# Shaping a minibinder against a STAS/SEC14 domain protein

A phenylalanine on one of the target's helices offers its aromatic ring to helices 3 and 4 of an 83-residue minibinder. The target is a STAS/SEC14 domain-containing protein from Flavobacteriaceae. Nothing here comes from experiment: the structures and the effects on binding are all computed predictions.

Target sequence: MEEILRTIELEFTTLEFHENFVISRVREGVIISKKQVHDLVEVCSDIYKGKKFVYISKRVNNYNVDPTIYLNIKHVKNLAGIAIVSTKASSINMANFEQVFSKVPFSVFMEMEDALEWVKDILAK

Starting binder sequence: METLEEVAEMSAELLREIVDSEEEYEELKRMLDEVVGGGNVKALRAAFNAIKSVKDEGASKEQLFRVAKMMFGYLIEYYREQQ

Here is the predicted structure of the unmutated complex.
Amino acid sequence: MEEILRTIELEFTTLEFHENFVISRVREGVIISKKQVHDLVEVCSDIYKGKKFVYISKRVNNYNVDPTIYLNIKHVKNLAGIAIVSTKASSINMANFEQVFSKVPFSVFMEMEDALEWVKDILAK
Amino acid sequence: METLEEVAEMSAELLREIVDSEEEYEELKRMLDEVVGGGNVKALRAAFNAIKSVKDEGASKEQLFRVAKMMFGYLIEYYREQQ
Repeated sequence: MEEILRTIELEFTTLEFHENFVISRVREGVIISKKQVHDLVEVCSDIYKGKKFVYISKRVNNYNVDPTIYLNIKHVKNLAGIAIVSTKASSINMANFEQVFSKVPFSVFMEMEDALEWVKDILAK
Repeated sequence: METLEEVAEMSAELLREIVDSEEEYEELKRMLDEVVGGGNVKALRAAFNAIKSVKDEGASKEQLFRVAKMMFGYLIEYYREQQ
């Protein structure tokens, strides 16, 4: 595992920042919508300051995503991709639905190691 | 691979299982028909799988109705933007 730069607690998630990726662990029962995305973009912009990064969601809890957030995700210019890590069927199926509408590279993995390899591939471009 | 018609039938059956009233079913069914009119079997199947998974994990009918309405609403808006 790469060095952890910072850990930030938001109302709805715990963010673990690394040099070029951030791991998010969203809390039980949360709905990710425009407000949550705004907060995430604000914090990630403060940390990365325009540097390219990948957002990794480790889905250990049940929560929902309002898919309309993907209509505007392309405006986050330094977001190089989104990775979902989960072994739960419901989380994987929801991620597959979200993937259909994503405007940035979006991949689903069962293991964090595979997601981290993908981060390297995405950022090497 | 299921056809769009097959996935639409499966989705309608699932809607019957997740609502508390005929009014709720009719609302979701109208939305489903519009989604089917968009012609994207891959998107409809993804929505079906997501709703089914949430149901299988024990979500309440209120939660399932909200999830289905949100997903179908998004697909309808998505087709509108593509036009």

That ring belongs to target Phe97, which forms a hydrophobic patch with Met94 and Phe101. Binder helix 3 runs from this patch toward the target's polar Asn93 and Ser90, while helix 4 also meets target Pro67, Thr68 and Leu71. Each variant edits the binder and is compared with the parent, the best design so far.

## Helix 4 and the hydrophobic patch

What does a larger side chain, Leu75→Trp, do on helix 4? It is predicted to be tolerated, and the parent stays as it is. Binder Leu75 lies against target Phe97 and Phe101, whereas tryptophan keeps only Phe101. The extra bulk seems to bring no net benefit.

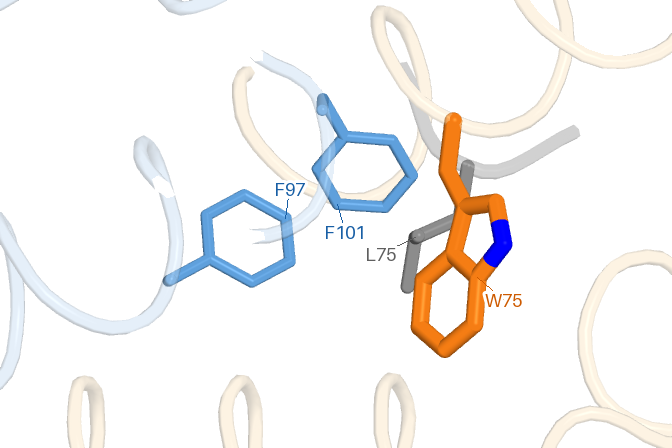
Leu75→Trp, with the old side chain in gray, the new one in orange, and target Phe97 and Phe101 in blue. Here and below, any dashes link polar atoms that lie close in one sampled model; a bond that most other predictions lack is treated as absent in the text.

How does the binder respond to Val54→Asn/Met71→Asn? Predicted affinity rises, and this variant becomes the parent. On helix 3, Asn54 grazes target Ser90, as valine does, and also Met94. On helix 4, Asn71 keeps methionine's contact with target Phe97 but gives up Met94.

Nearby, binder Ser53 gains target Ala89, binder Tyr74 trades target Leu71 for Asp66, and binder Met70 leaves target Pro67. These shifts offer no clear explanation, and neither edit can be credited alone.

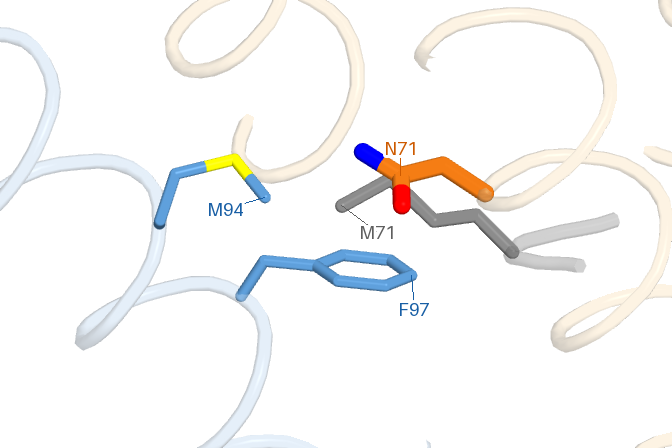
Met71→Asn beside target Met94 and Phe97.

What follows when Tyr74→Ser removes a ring from helix 4? The edit is predicted to strengthen binding greatly and is carried forward. In the parent, tyrosine rests on target Asp66 and Pro67; serine meets Pro67 and Phe101. Binder Val67, Met70 and Glu77 also gain contacts with target Met94, Pro67 and Thr68, respectively. A small residue here may let the whole helix settle more snugly.

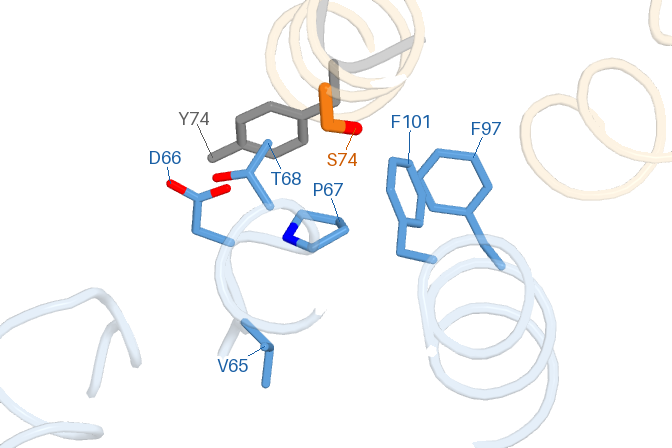
Tyr74→Ser among target Asp66, Pro67, Thr68, Phe97 and Phe101.

## Helix 2 and the length of helix 4

Does Gly38→Ala on helix 2 make a difference? Predicted affinity is essentially unchanged, so glycine remains. Neither residue has a lasting contact with the target, although binder Met70 picks up target Val65 in this variant. Alanine generally suits helices better than glycine, but that yields no evident gain here.

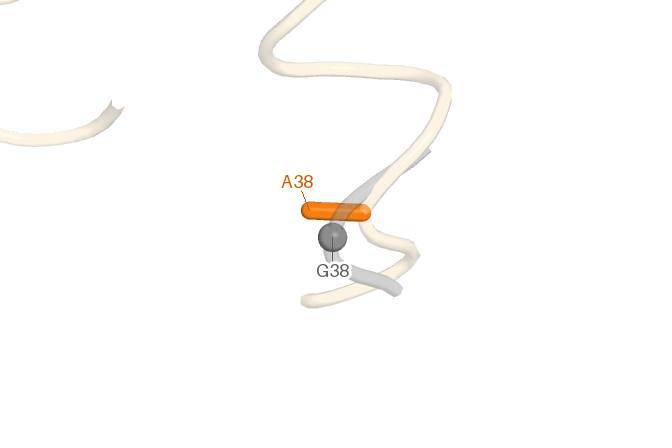
Gly38→Ala, with no target residue near enough to be drawn.

What about Met70→Asn on helix 4? It is predicted to weaken binding and is set aside. Methionine reaches target Pro67, while the shorter, polar asparagine finds no steady partner. Losing that nonpolar contact plausibly outweighs a new salt bridge between binder Glu57 and target Lys88.

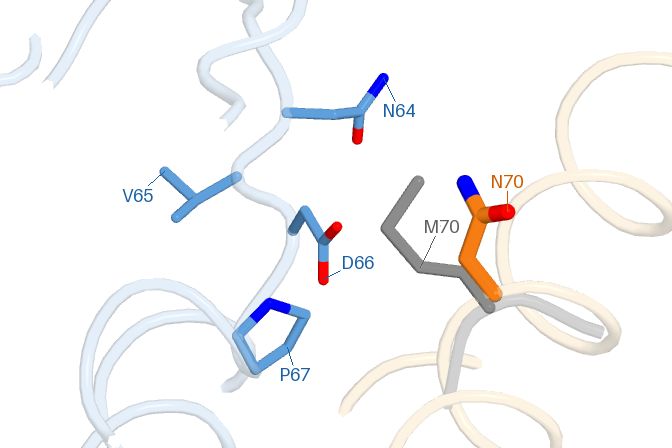
Met70→Asn near target Asn64, Val65, Asp66 and Pro67.

Farther along the helix, how does Tyr78→Asp fare? Predicted affinity falls sharply, and the parent is retained. Tyrosine touches target Leu71 and Phe101; aspartate touches only Phe101. The likely cost is a carboxylate beside a hydrophobic surface, which cannot replace the water that a charge prefers.

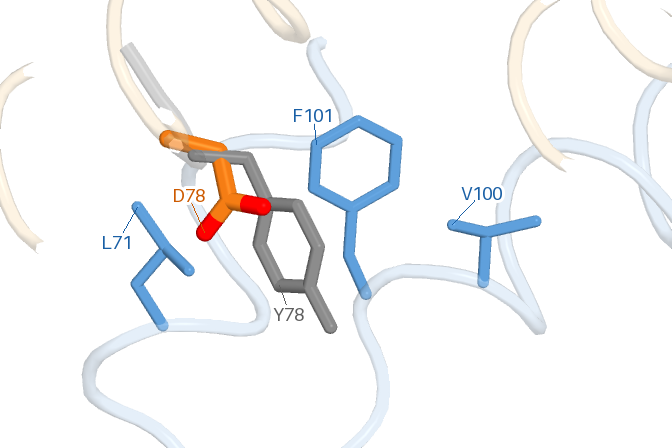
Tyr78→Asp with target Leu71, Val100 and Phe101.

What happens with Leu75→Phe/Glu81→Arg, both on helix 4? The pair is predicted to be very damaging and is dropped. Phe75 keeps target Phe101 but loses Phe97, and Arg81 leans on target Leu71, which glutamate only brushes. Binder Ser53, Met70 and Ser74 lose target Asn93, Pro67 and Phe101, respectively.

The tolerated Trp75 also loses target Phe97, so that loss alone is a poor explanation. A broader shift in the fit seems more likely, and either edit could cause it.

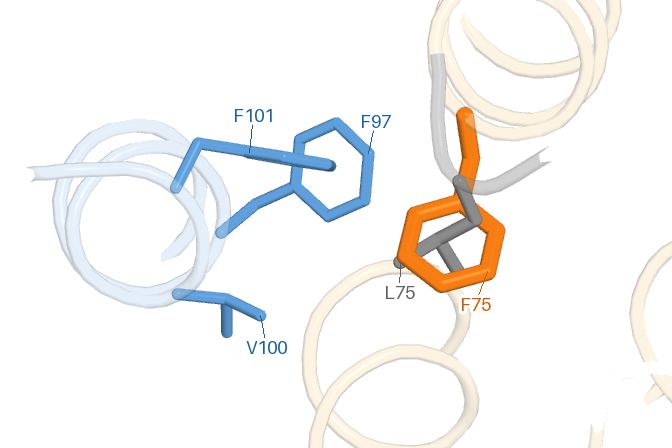
Leu75→Phe facing target Phe97, Val100 and Phe101.

## Helix 3 and the site around target Ser90

What does Glu57→Gln, which keeps the shape and removes the charge, do on helix 3? It is predicted to weaken binding severely and is not adopted. Glutamate sits against target Lys88 and Ser90, hydrogen bonding to the backbone of Ala89 and Ser90 and to the Ser90 side chain.

The variant cannot be placed reliably on the target, so its contacts are unknown. However, target Ala89 and Ser90 begin a helix, where exposed backbone NH groups favor a negative charge. A neutral amide probably serves them less well.

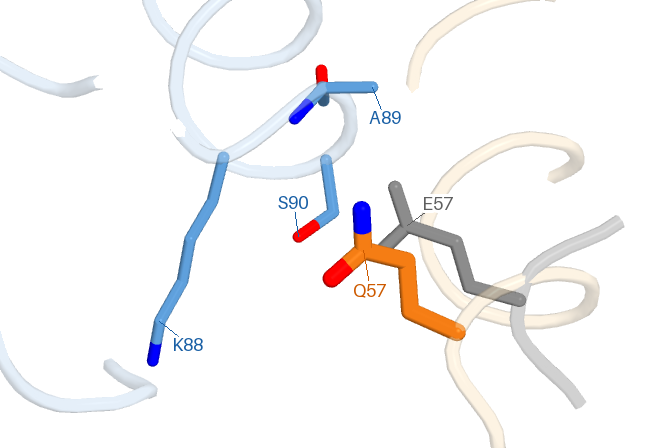
Glu57→Gln with target Lys88, Ala89 and Ser90.

And when it has a partner on the same helix, as in Ala43→Leu/Glu57→Gln? Predicted affinity again falls steeply, and neither edit is kept. In the parent, Ala43 touches target Val100 and Glu57 holds the target's Ser90 site, but the variant has no dependable bound arrangement. Since the glutamine edit is predicted to be very damaging alone, this says little about Leu43.

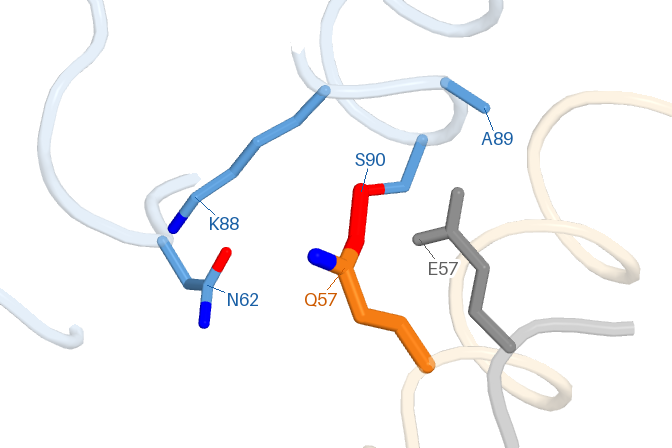
Glu57→Gln in the paired variant, with target Asn62, Lys88, Ala89 and Ser90.

## Helix 4 beside target Pro67 and Leu71

How does Met70→Arg compare with the parent? It is predicted to be tolerated, without a gain that would displace methionine. Arginine preserves the contact with target Pro67 and adds Asn64. Together with the asparagine result, this suggests that reach matters here: arginine's long hydrocarbon stem may stand in for methionine.

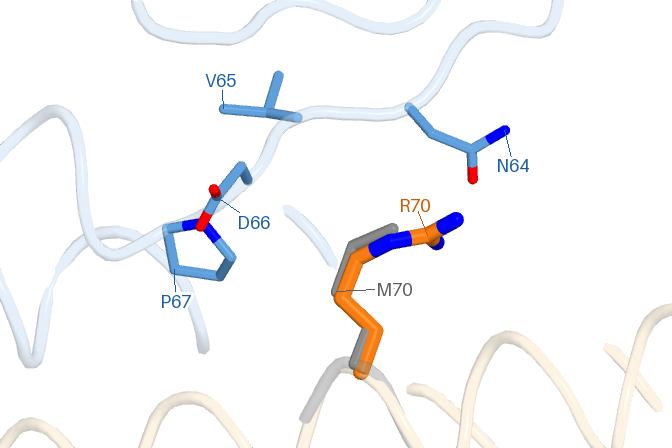
Met70→Arg alongside target Asn64, Val65, Asp66 and Pro67.

What is the effect of trimming a side chain with Glu81→Ala? Predicted affinity holds level, and the parent stands. Glutamate only skims target Leu71, and alanine makes no persistent contact, so there is apparently little to lose at this edge.

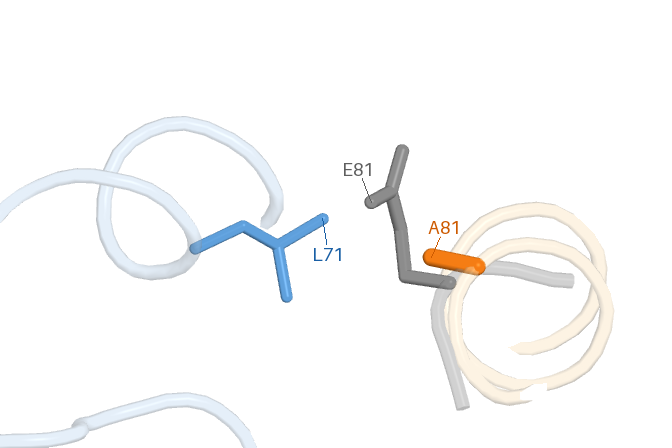
Glu81→Ala near target Leu71.

What comes of exchanging a ring for a branched chain in Tyr78→Leu? The edit is predicted to be advantageous and joins the parent. Leucine retains target Phe101 and lets go of Leu71. Aspartate shows the same pattern with the opposite outcome, so the difference probably lies in chemistry: a nonpolar side chain suits the phenylalanine ring.

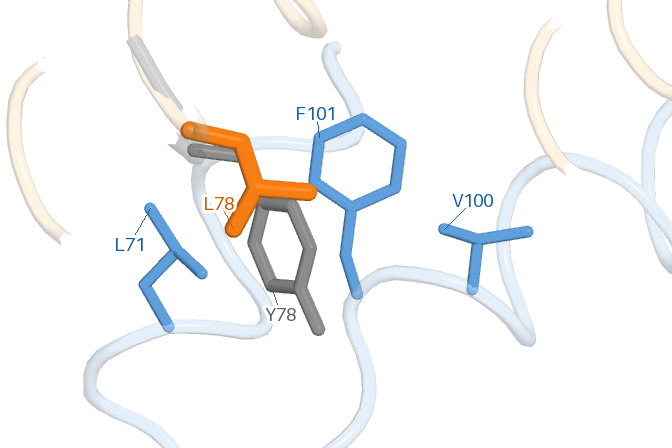
Tyr78→Leu next to target Leu71, Val100 and Phe101.

## Polar and nonpolar contacts across helices 3 and 4

With Leu78 in the binder, what does Glu57→Gln do? It is still predicted to be highly damaging, and glutamate stays. This time the contacts can be read. Glutamine remains against target Lys88 and Ser90 and keeps the hydrogen bond to the Ser90 side chain, but loses those to the backbone of Ala89 and Ser90. That supports the inference that the carboxylate's value lies in capping the target helix.

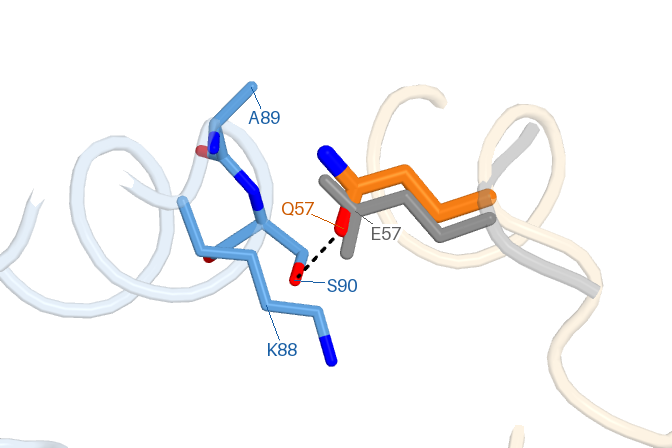
Glu57→Gln beside target Lys88, Ala89 and Ser90.

What of Ala47→Met/Glu77→Asn, on helices 3 and 4? Together they are predicted to weaken binding greatly and are discarded. Met47 meets target Phe97, as alanine does, while Asn77 has only a glancing contact with target Thr68, on which glutamate rests. Binder Ser53 loses target Asn93, and binder Met70 moves from target Pro67 to Val65. Crowding at binder position 47 or lost reach at 77 could be responsible; the pair does not separate them.

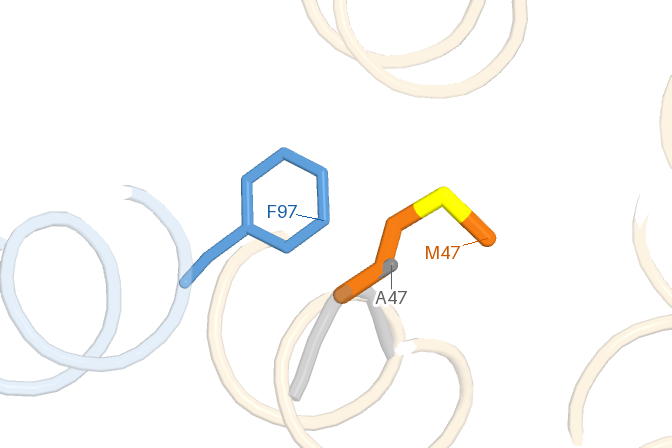
Ala47→Met against target Phe97.

How does an aromatic ring, introduced by Asn49→Tyr, fare on helix 3? Predicted affinity hardly moves, and asparagine is retained. Binder Asn49 lies against target Asn93 and shares a backbone hydrogen bond with it, whereas tyrosine merely brushes it. That interaction appears dispensable.

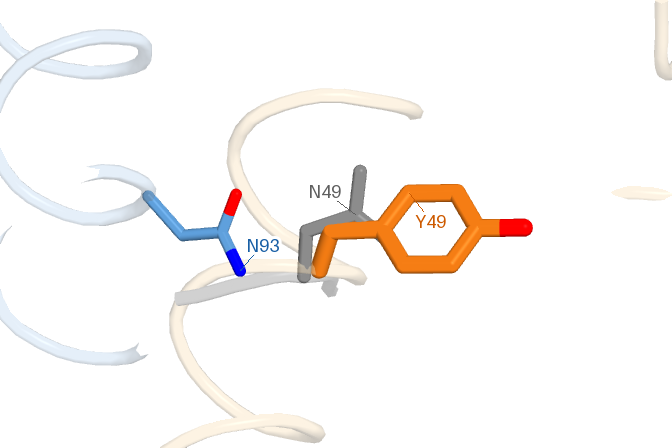
Asn49→Tyr near target Asn93.

Does reversing a charge with Glu77→Arg matter? The edit is predicted to be tolerated, leaving the parent in place. Both side chains lie along target Thr68, which suggests that this contact does not depend on the sign of the charge.

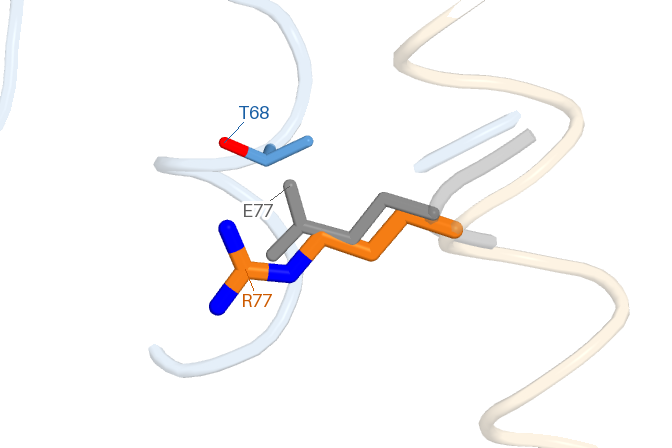
Glu77→Arg beside target Thr68.

What happens to helix 3 with Ala47→Arg/Ala50→Pro? Predicted affinity falls drastically, and both alanines stay. In the parent, Ala47 touches target Phe97, and Ala50 nestles against target Asn93 and Met94. The variant yields no trustworthy model of the complex. Arginine may crowd the hydrophobic patch with a bulky charge, and proline may distort the helix, but their separate effects are unknown.

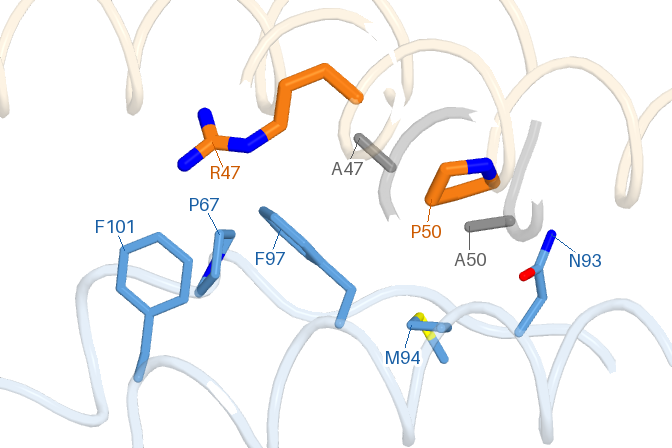
Ala47→Arg/Ala50→Pro with target Pro67, Asn93, Met94, Phe97 and Phe101.

What does a more flexible chain, Leu78→Met, change on helix 4? Predicted affinity is about the same, so leucine remains. Methionine extends beyond target Phe101 to Leu71 and Val100. Touching more residues is not automatically better, and either nonpolar chain seems to meet the need here.

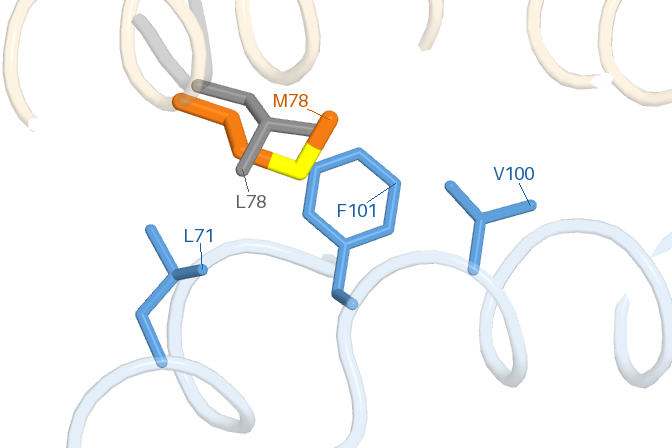
Leu78→Met among target Leu71, Val100 and Phe101.

How does helix 3 take a positive charge from Asn49→Arg? It is predicted to be tolerated, and the parent is unchanged. Like tyrosine, arginine gives up the backbone hydrogen bond and only grazes target Asn93, again suggesting a permissive position.

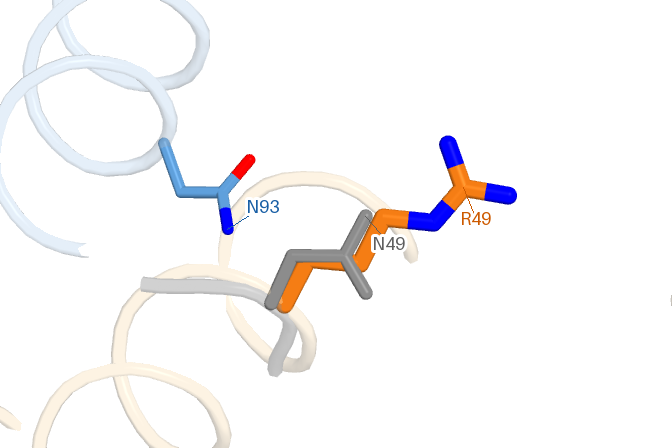
Asn49→Arg next to target Asn93.

## The whole interface

The best design carries Val54→Asn/Met71→Asn/Tyr74→Ser/Tyr78→Leu. It is predicted to bind far more strongly than the starting binder, and its interface is modelled with confidence.

Final binder sequence: METLEEVAEMSAELLREIVDSEEEYEELKRMLDEVVGGGNVKALRAAFNAIKSNKDEGASKEQLFRVAKMNFGSLIELYREQQ

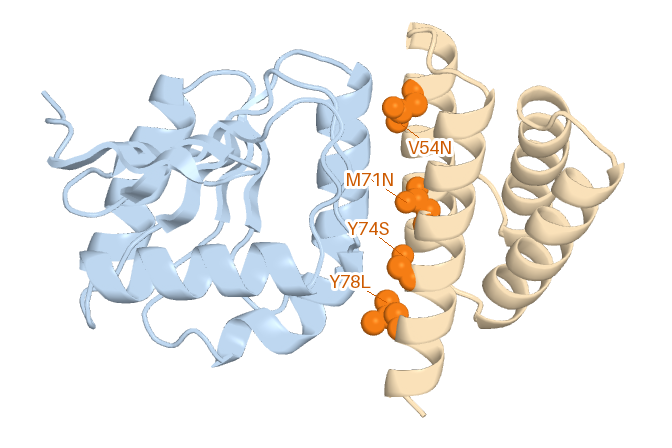
The final complex, with the target in pale blue, the binder in pale orange, and side chains that differ from the start as orange spheres.

On binder helix 3, the predictions most clearly favor Glu57, whose carboxylate meets the backbone of target Ala89 and Ser90. They also favor keeping the small Ala47 and Ala50 against target Phe97 and Met94, though the evidence comes only from paired edits. Binder Ala46 and Ser53 complete this face, meeting target Phe97 and Asn93, but are never varied.

On binder helix 4, the predictions favor a small serine at 74, a nonpolar leucine or methionine at 78 against target Phe101, and a side chain at 70 long enough to reach target Pro67. Binder Leu75 spans target Phe97 and Phe101 and gains nothing from becoming tryptophan. Asparagines at binder positions 54 and 71 are favored as a pair, while positions 38, 49, 77 and 81 accept the single edits tried.

The choices to avoid, according to the predictions, are a neutral amide at binder position 57, a short polar residue at 70, a bulky tyrosine at 74 and a negative charge at 78, along with the pairs Leu75→Phe/Glu81→Arg, Ala47→Met/Glu77→Asn and Ala47→Arg/Ala50→Pro.